# Changing a nanobody against a cyanobacterial DUF952 protein

The target is a DUF952 domain-containing protein from Cyanophyceae: MALIFHIAERSQWQAAEADGVYQHPSLQTEGFIHCSTAEQVVWVANSFFRGQQGLVLLGIDSEQLGETLRYDEVEGVGAFPHVYGPIACDAVVQVLQFEPDADGTFALPSEVLSFEF

The starting nanobody, numbered sequentially along its chain, is: QVQLQESGGGLVQAGGSLRLSCAASGRTDSIAISGWFRQAPGKEREFVAAILSIDGSTYDADSVKGRFAISRDNAKNTVYLQMNSLKPEDTAVYYCAAKTYEVSGGRQESKSYWGQGTQVTVSS

Here is the predicted structure of the unmutated complex.
């Protein structure tokens, strides 16, 4: 099982659990949901989510995503997993609290590292 | 392919120190995350510490925070675990692990590699 990760608002995840499917506004605006590998998560969090409360980190079984998952090269940054469609909640195998430290920066939850190997 | 070889285990008295080494060979430039795990008899394997290749940031399990430190020597392709203030409950087989990622044709292949383990025994 190879995991990819998505930083979500807790309320959006809770709503998705009721529907069985997670959708993000980026599907409408960009055509895909932004995800990260384990080593990319903290860079994304500190670049775009610094200081934000009420987040969860979703661990997604990439093998359940099929053809919707692509790793797209972002020049100067690297290849990122993008999901071109909604994510079935059954594919989400981890839901972790993801809150910033007092200085507004994020660190990986140790559960991510435990499961990554 | 990546091969990992641990060394530095042994018998030590409580309160003592050991440094474990993990020498990596093969496609070592592809290693994204290096880590240490341990397994005591009759228990599940547990995370101890990790270091990210991208920025050298380190992460420690709560049970060892402040006592153990992971580090890396890139010139030697070696990752270390410095273990201080050892307790009998630290007795376990310690495993080095490495995670690689490779992207081709829009798909990612990820692989985990494990060493054979090194025994650490802490006597009271």
């Amino acid at each position: 099982m190879a995991l990819i990760f998505h930083i979500a608002e807790r309320s959006q995840w809770q709503a998705a659990e009721a529907d069985g499917v997670y959708q993000h506004p980026s599907l409408q605006t960009e055509g895909f949901i932004h995800c990260s590998t384990a080593e990319q998560v903290v860079w994304v969090a500190n670049s775009f989510f610094r200081g934000q409360q009420g987040l969860v980190l979703l661990g997604i079984d990439s093998e359940q995503l099929g053809e919707t998952l692509r790793y797209d090269e972002v020049e100067g940054v690297g290849a990122f997993p993008h999901v071109y469609g909604p994510i079935a909640c059954d594919a989400v195998v981890q839901v972790l609290q993801f809150e910033p430290d007092a200085d507004g920066t994020f660190a990986l939850p140790s559960e991510v590292l435990s499961f990554e190997f | 392919q990546v091969q990992l070889q641990e060394s530095g285990g042994g018998l030590v008295q409580a309160g003592g120190s050991l440094r474990l080494s993990c020498a990596a060979s093969g496609r070592t430039d592809s290693i994204a995350i290096s880590g240490w795990f341990r397994q005591a008899p009759g228990k599940e394997r547990e995370f101890v510490a990790a270091i990210l290749s991208i920025d050298g940031s380190t992460y420690d399990a709560d049970s060892v925070k402040g006592r153990f430190a992971i580090s890396r020597d890139n010139a030697k392709n070696t990752v270390y675990l410095q273990m201080n203030s050892l307790k009998p409950e630290d007795t376990a087989v310690y495993y080095c692990a490495a995670k690689t990622y490779e992207v081709s044709g829009g798909r990612q292949e990820s692989k985990s590699y494990w060493g054979q383990g090194t025994q650490v025994t802490v006597s009271s």

All structures and binding outcomes here are computed predictions, and none comes from an experiment.

## Step 1: K99R and S112W

In the binder's CDR3, K99 hydrogen-bonds to the backbone of target E116 and lies against E116 and F117, while S112 also touches F117. Predicted binding is greatly reduced, and the complex cannot be placed reliably. Both side chains grow, so crowding near the target's C-terminus is a possible cause.

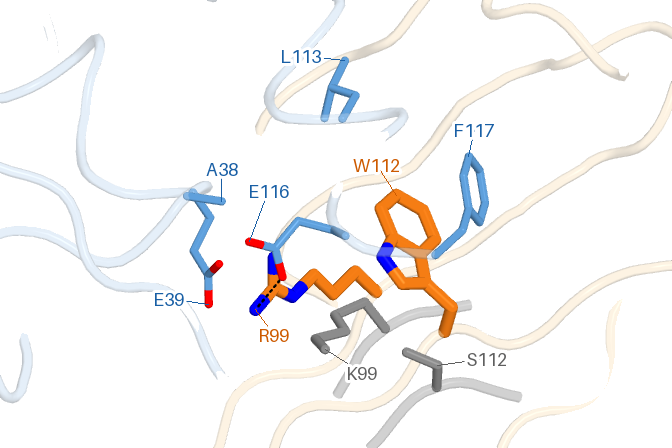
K99R and S112W beside target E116 and F117, with old side chains gray, new ones orange and target residues blue. Here and below, any dashes link polar atoms that lie close in one sampled model; the description keeps to bonds found in a majority of the models.

## Step 2: S34Y and Y59L

Binder S34, in CDR1, grazes target F117, and Y59, in CDR2, rests on target A107, L108 and L113. Predicted binding is essentially unchanged. Y34 finds no lasting contact, while L59 keeps both target leucines and loses A107. An aromatic ring at 59 seems dispensable.

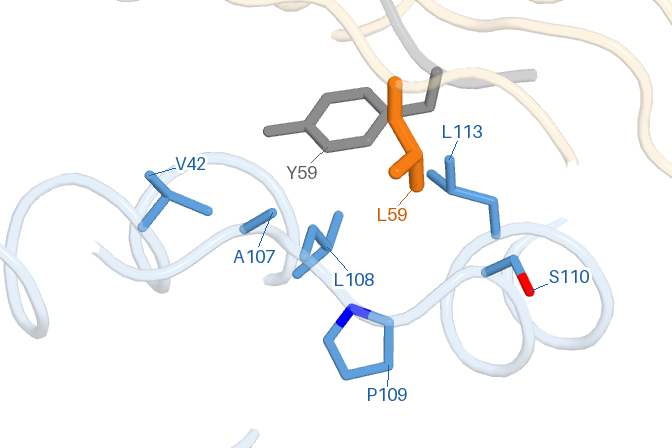
Y59L with target A107, L108 and L113.

## Step 3: A50L and S110N

A50, in the binder's CDR2, touches target L113, and the binder's S110, in CDR3, only brushes target A2. Computed binding goes down, with no dependable model of the complex. Leucine may need more room than there is beside L113, though S110N could also contribute.

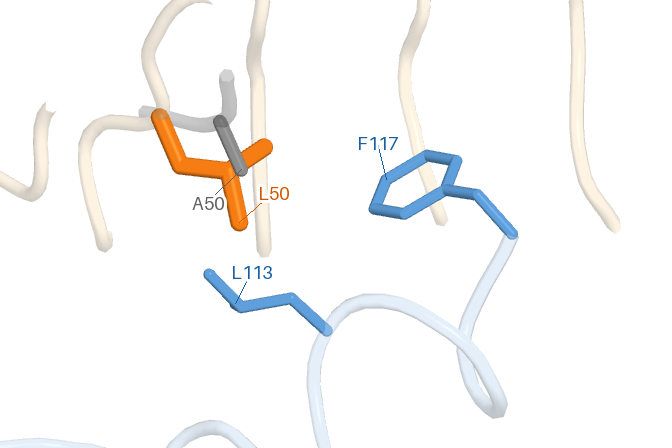
A50L near target L113 and F117.

## Step 4: I54N and K99N

Binder I54, in CDR2, lies at the fringe of target E39, and K99 holds the E116 backbone. The calculation disfavors the pair. Yet N54 hydrogen-bonds to the E39 backbone, and N99 bonds to both the backbone and side chain of E116. Extra hydrogen bonds may not make up for losing a positive charge beside an acidic residue.

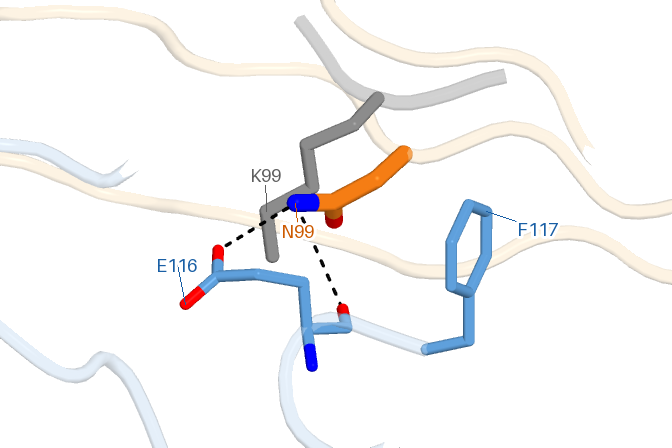
K99N with target E116 and F117.

## Step 5: Q108F and S112F

The binder's Q108, in CDR3, lies against target Y71 and hydrogen-bonds to it, while S112 touches target F117. The predicted effect is strongly negative, and the binding geometry becomes uncertain. Phenylalanine cannot make the glutamine's hydrogen bond, and a large ring at 112 may again crowd F117.

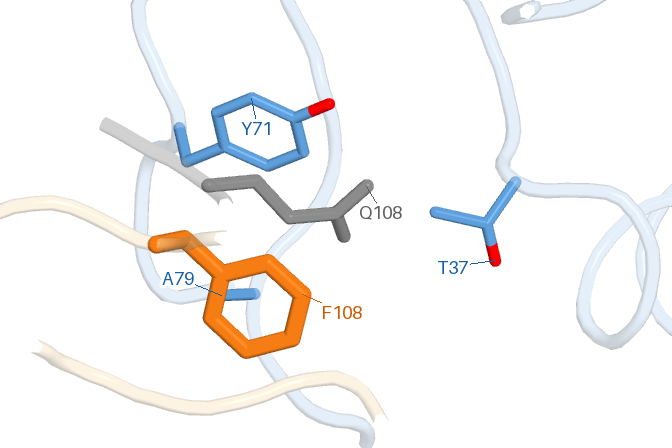
Q108F with target T37, Y71 and A79.

## Step 6: Y59Q and R107N

Binder Y59 covers target A107, L108 and L113, and R107, in CDR3, just reaches target Y71. Computed binding stays about level. Q59 keeps L113 and hydrogen-bonds to the L108 backbone, while N107 remains peripheral. A polar bond may be replacing lost nonpolar contact, or the two changes may offset each other.

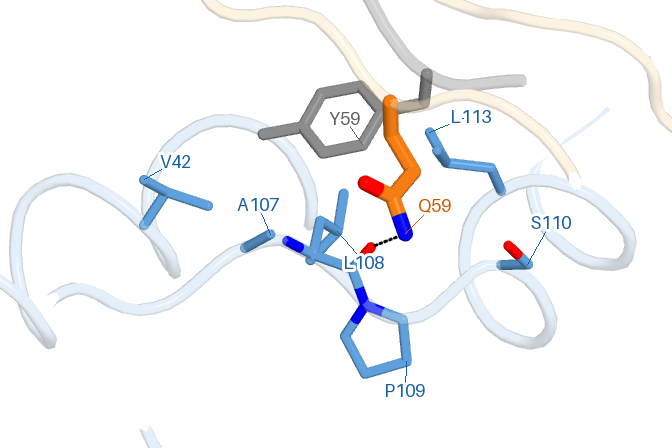
Y59Q with target A107, L108 and L113.

## Step 7: Y59F and E102D

Binder Y59 loses its hydroxyl on the same A107, L108 and L113 patch, and CDR3's E102, which has no persistent target contact, is shortened. Predicted binding is improved, and this design becomes the running best.

F59 keeps the old contacts and adds target V42, while D102 stays clear of the target. Binder L52 also comes against target E39, and Y101 fits more closely to E116. Phenylalanine plausibly suits this nonpolar patch better than tyrosine, although an indirect effect of E102D remains possible.

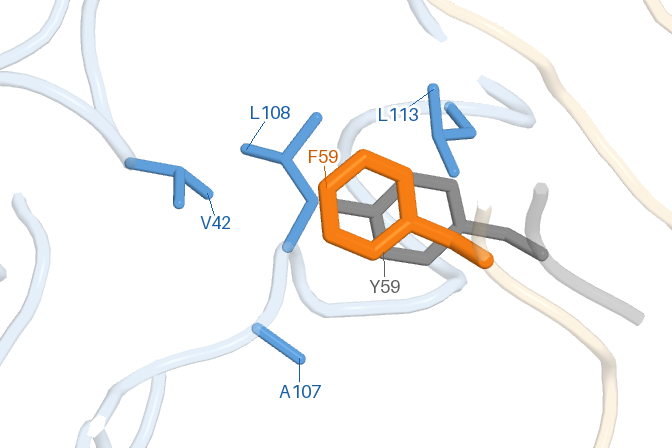
Y59F with target V42, A107, L108 and L113.

## Step 8: L52Q and Y101D

Binder L52, in CDR2, touches target E39. Y101, in CDR3, lies against E39 and E116 and hydrogen-bonds to the latter. These changes are expected to hurt badly, and no trustworthy complex emerges. Aspartate would put a negative charge between two glutamates, making repulsion a likely contributor.

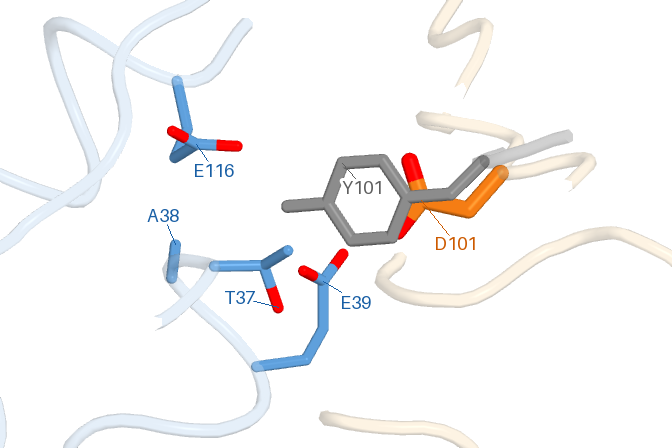
Y101D with target E39 and E116.

## Step 9: L52V and F59Y

Binder L52 is shortened beside target E39, and F59, which touches target V42, A107, L108 and L113, regains its hydroxyl. Computed binding goes down. V52 still reaches E39, but Y59 loses V42. This fits a preference for phenylalanine over tyrosine, though the valine's share is unknown.

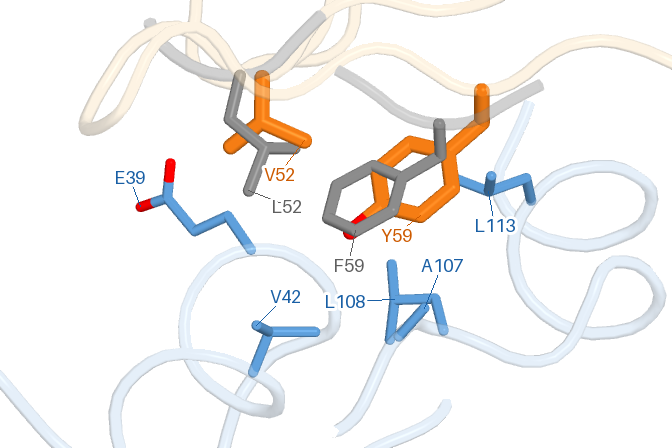
F59Y and L52V with target E39, V42, L108 and L113.

## Step 10: I54T and K99L

Binder I54 skims target E39, while K99 contacts E116 and F117 and bonds to the E116 backbone. The predicted effect is negative. T54 settles against E39 and L99 keeps both neighbors, but the hydrogen bond is gone, as is a backbone bond between binder G106 and target Y71. Nonpolar contact alone probably cannot replace the lysine's amino group.

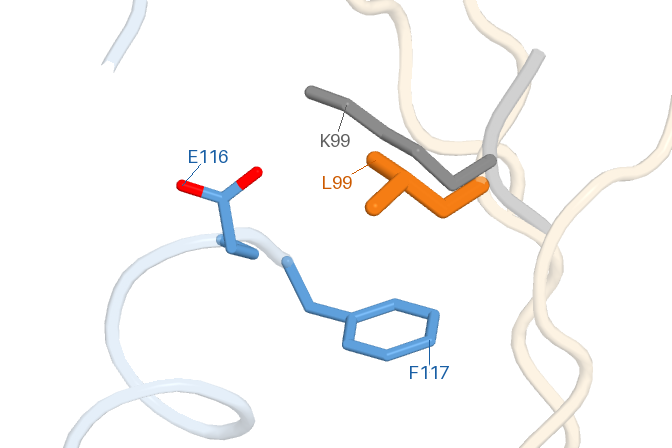
K99L with target E116 and F117.

## Step 11: L52V and Y101R

Binder L52 rests against target E39, and Y101 spans E39 and E116, hydrogen-bonding to E116. The calculation strongly favors this pair, and both changes enter the running best.

R101 forms salt bridges with both glutamates and touches target T37, while V52 keeps its E39 contact. Arginine's long reach and broad, positively charged tip suit this acidic pair, which also fits the result with aspartate. It is the likelier source of the gain, since V52 was also in the disfavored step 9, but neither change is tested alone.

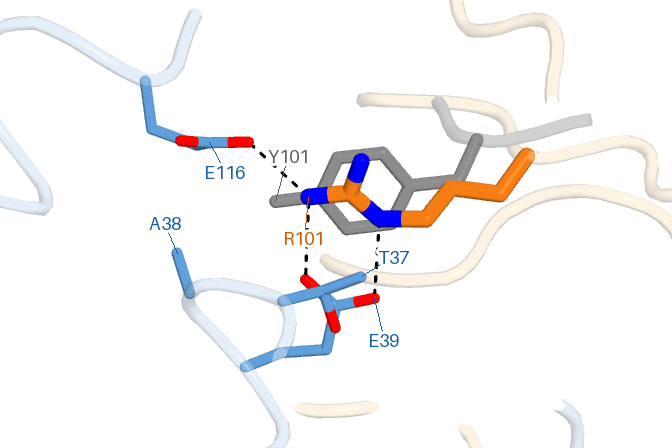
Y101R with target T37, E39 and E116.

## Step 12: A50Y and A97T

Binder A50 now only grazes target L113, and A97, at the base of CDR3, touches target F117. Predicted binding is reduced. Y50 reaches both L113 and F117, T97 keeps F117, and binder I54 and D55 meet target W43. These added contacts do not explain the decline, though it is consistent with limited room at 50.

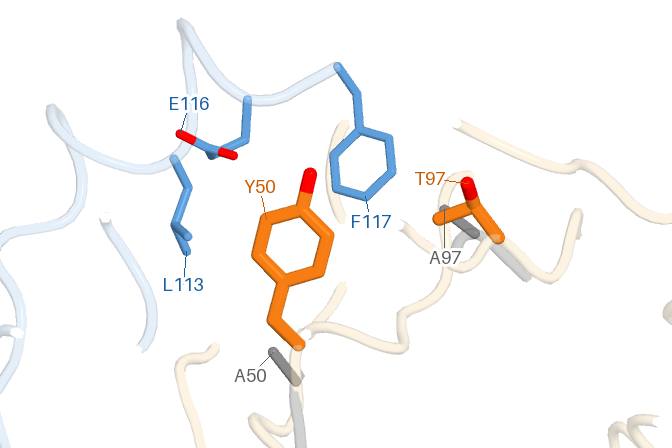
A50Y and A97T with target L113, E116 and F117.

## Step 13: F59Q and S112A

Binder F59 sits on target V42, L108 and L113, and binder S112 touches target F117. Computed binding goes up, so both changes are carried into the running best.

Q59 hydrogen-bonds to the backbone of target L108, V112 and L113 and lies against E111, while A112 makes only faint contact with F117. Binder A50 and V52 close on L113, and I54 meets W43. Glutamine's amide can both donate and accept hydrogen bonds, which suits exposed backbone. It bonded less extensively in step 6, with no predicted gain, so any benefit may depend on the surrounding changes, including S112A.

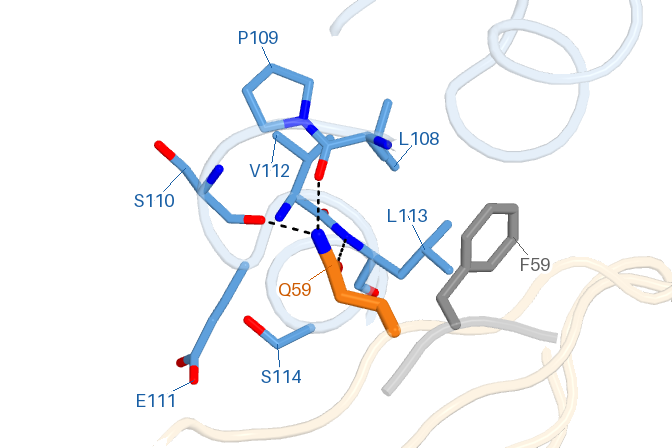
F59Q with target L108, E111, V112 and L113.

## Step 14: A98F and R101K

In CDR3, binder A98 has marginal contact with target F117, and R101 bridges target E39 and E116. The pair is disfavored by the calculation. K101 keeps the salt bridges and F98 gains no real contact, while binder I54 loses W43. Lysine's smaller tip may span the glutamates less well, or the bulk at 98 may disturb the loop.

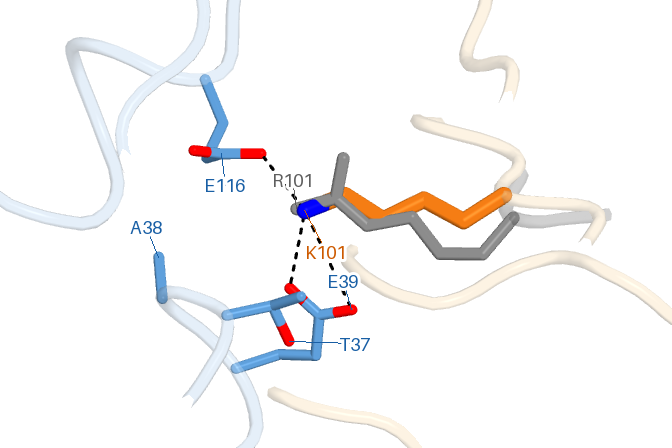
R101K with target E39 and E116.

## Step 15: D55G and G106D

Binder D55, in CDR2, lies against target W43 and hydrogen-bonds to its backbone. G106, in CDR3, pairs backbone to backbone with target Y71. The changes are expected to hurt. G55 has no stable contact, and D106 merely brushes target L69, R70 and Y71, with binder G105 taking over the backbone bond. Losing the W43 contact and shifting CDR3 could each be costly.

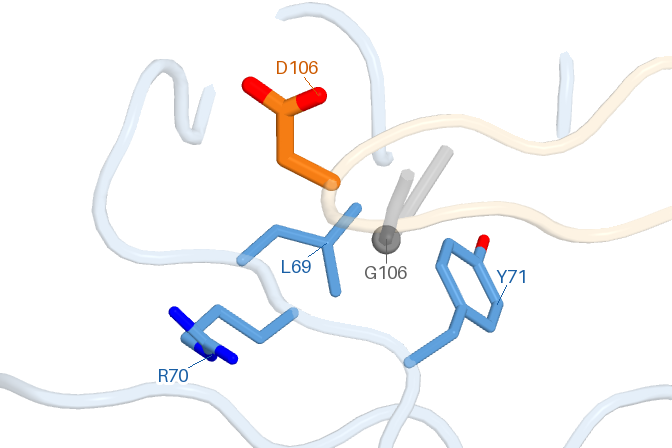
G106D with target L69, R70 and Y71, the old binder overlaid on the new pose.

## The best design

The design from step 13 is the best overall. It differs from the start by L52V, Y59Q, Y101R, E102D and S112A, and its predicted binding is greatly improved, with a confidently modelled interface.

Its sequence is: QVQLQESGGGLVQAGGSLRLSCAASGRTDSIAISGWFRQAPGKEREFVAAIVSIDGSTQDADSVKGRFAISRDNAKNTVYLQMNSLKPEDTAVYYCAAKTRDVSGGRQESKAYWGQGTQVTVSS

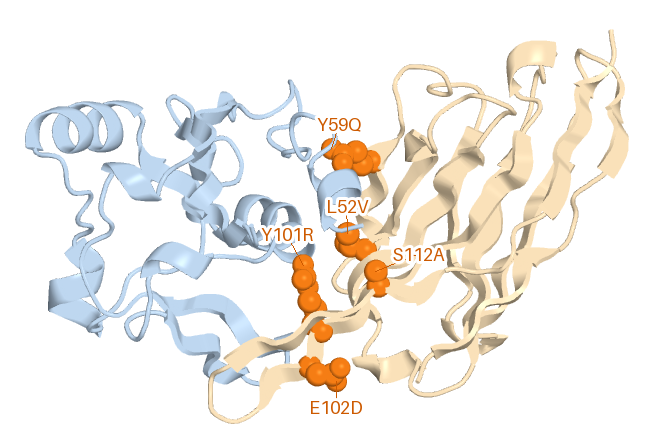
The final complex, with the target pale blue, the binder pale orange and the side chains that differ from the start as orange spheres.

## What this target wants

The predictions favor positive charge facing target E39 and E116: arginine at binder position 101 to bridge them, and lysine at 99 to bond with the E116 backbone. At binder 59, phenylalanine suits the nonpolar patch around target L108 and L113, while glutamine, in the best design, engages the backbone there.

Target F117 is surrounded by the binder's nonpolar I33, F37, A97 and W114, and target L113 is met by the compact A50 and V52. Toward the edges, the favored design keeps D55 against target W43, and V103, G106 and Q108 against target Y71, with R107 forming a salt bridge to target E67.

The calculation disfavors designs with an acid at binder 101, a replacement for K99, bulky side chains at 50 or 112, or the loss of D55 and G106 together. Because changes always come in pairs, these preferences for single positions remain inferences.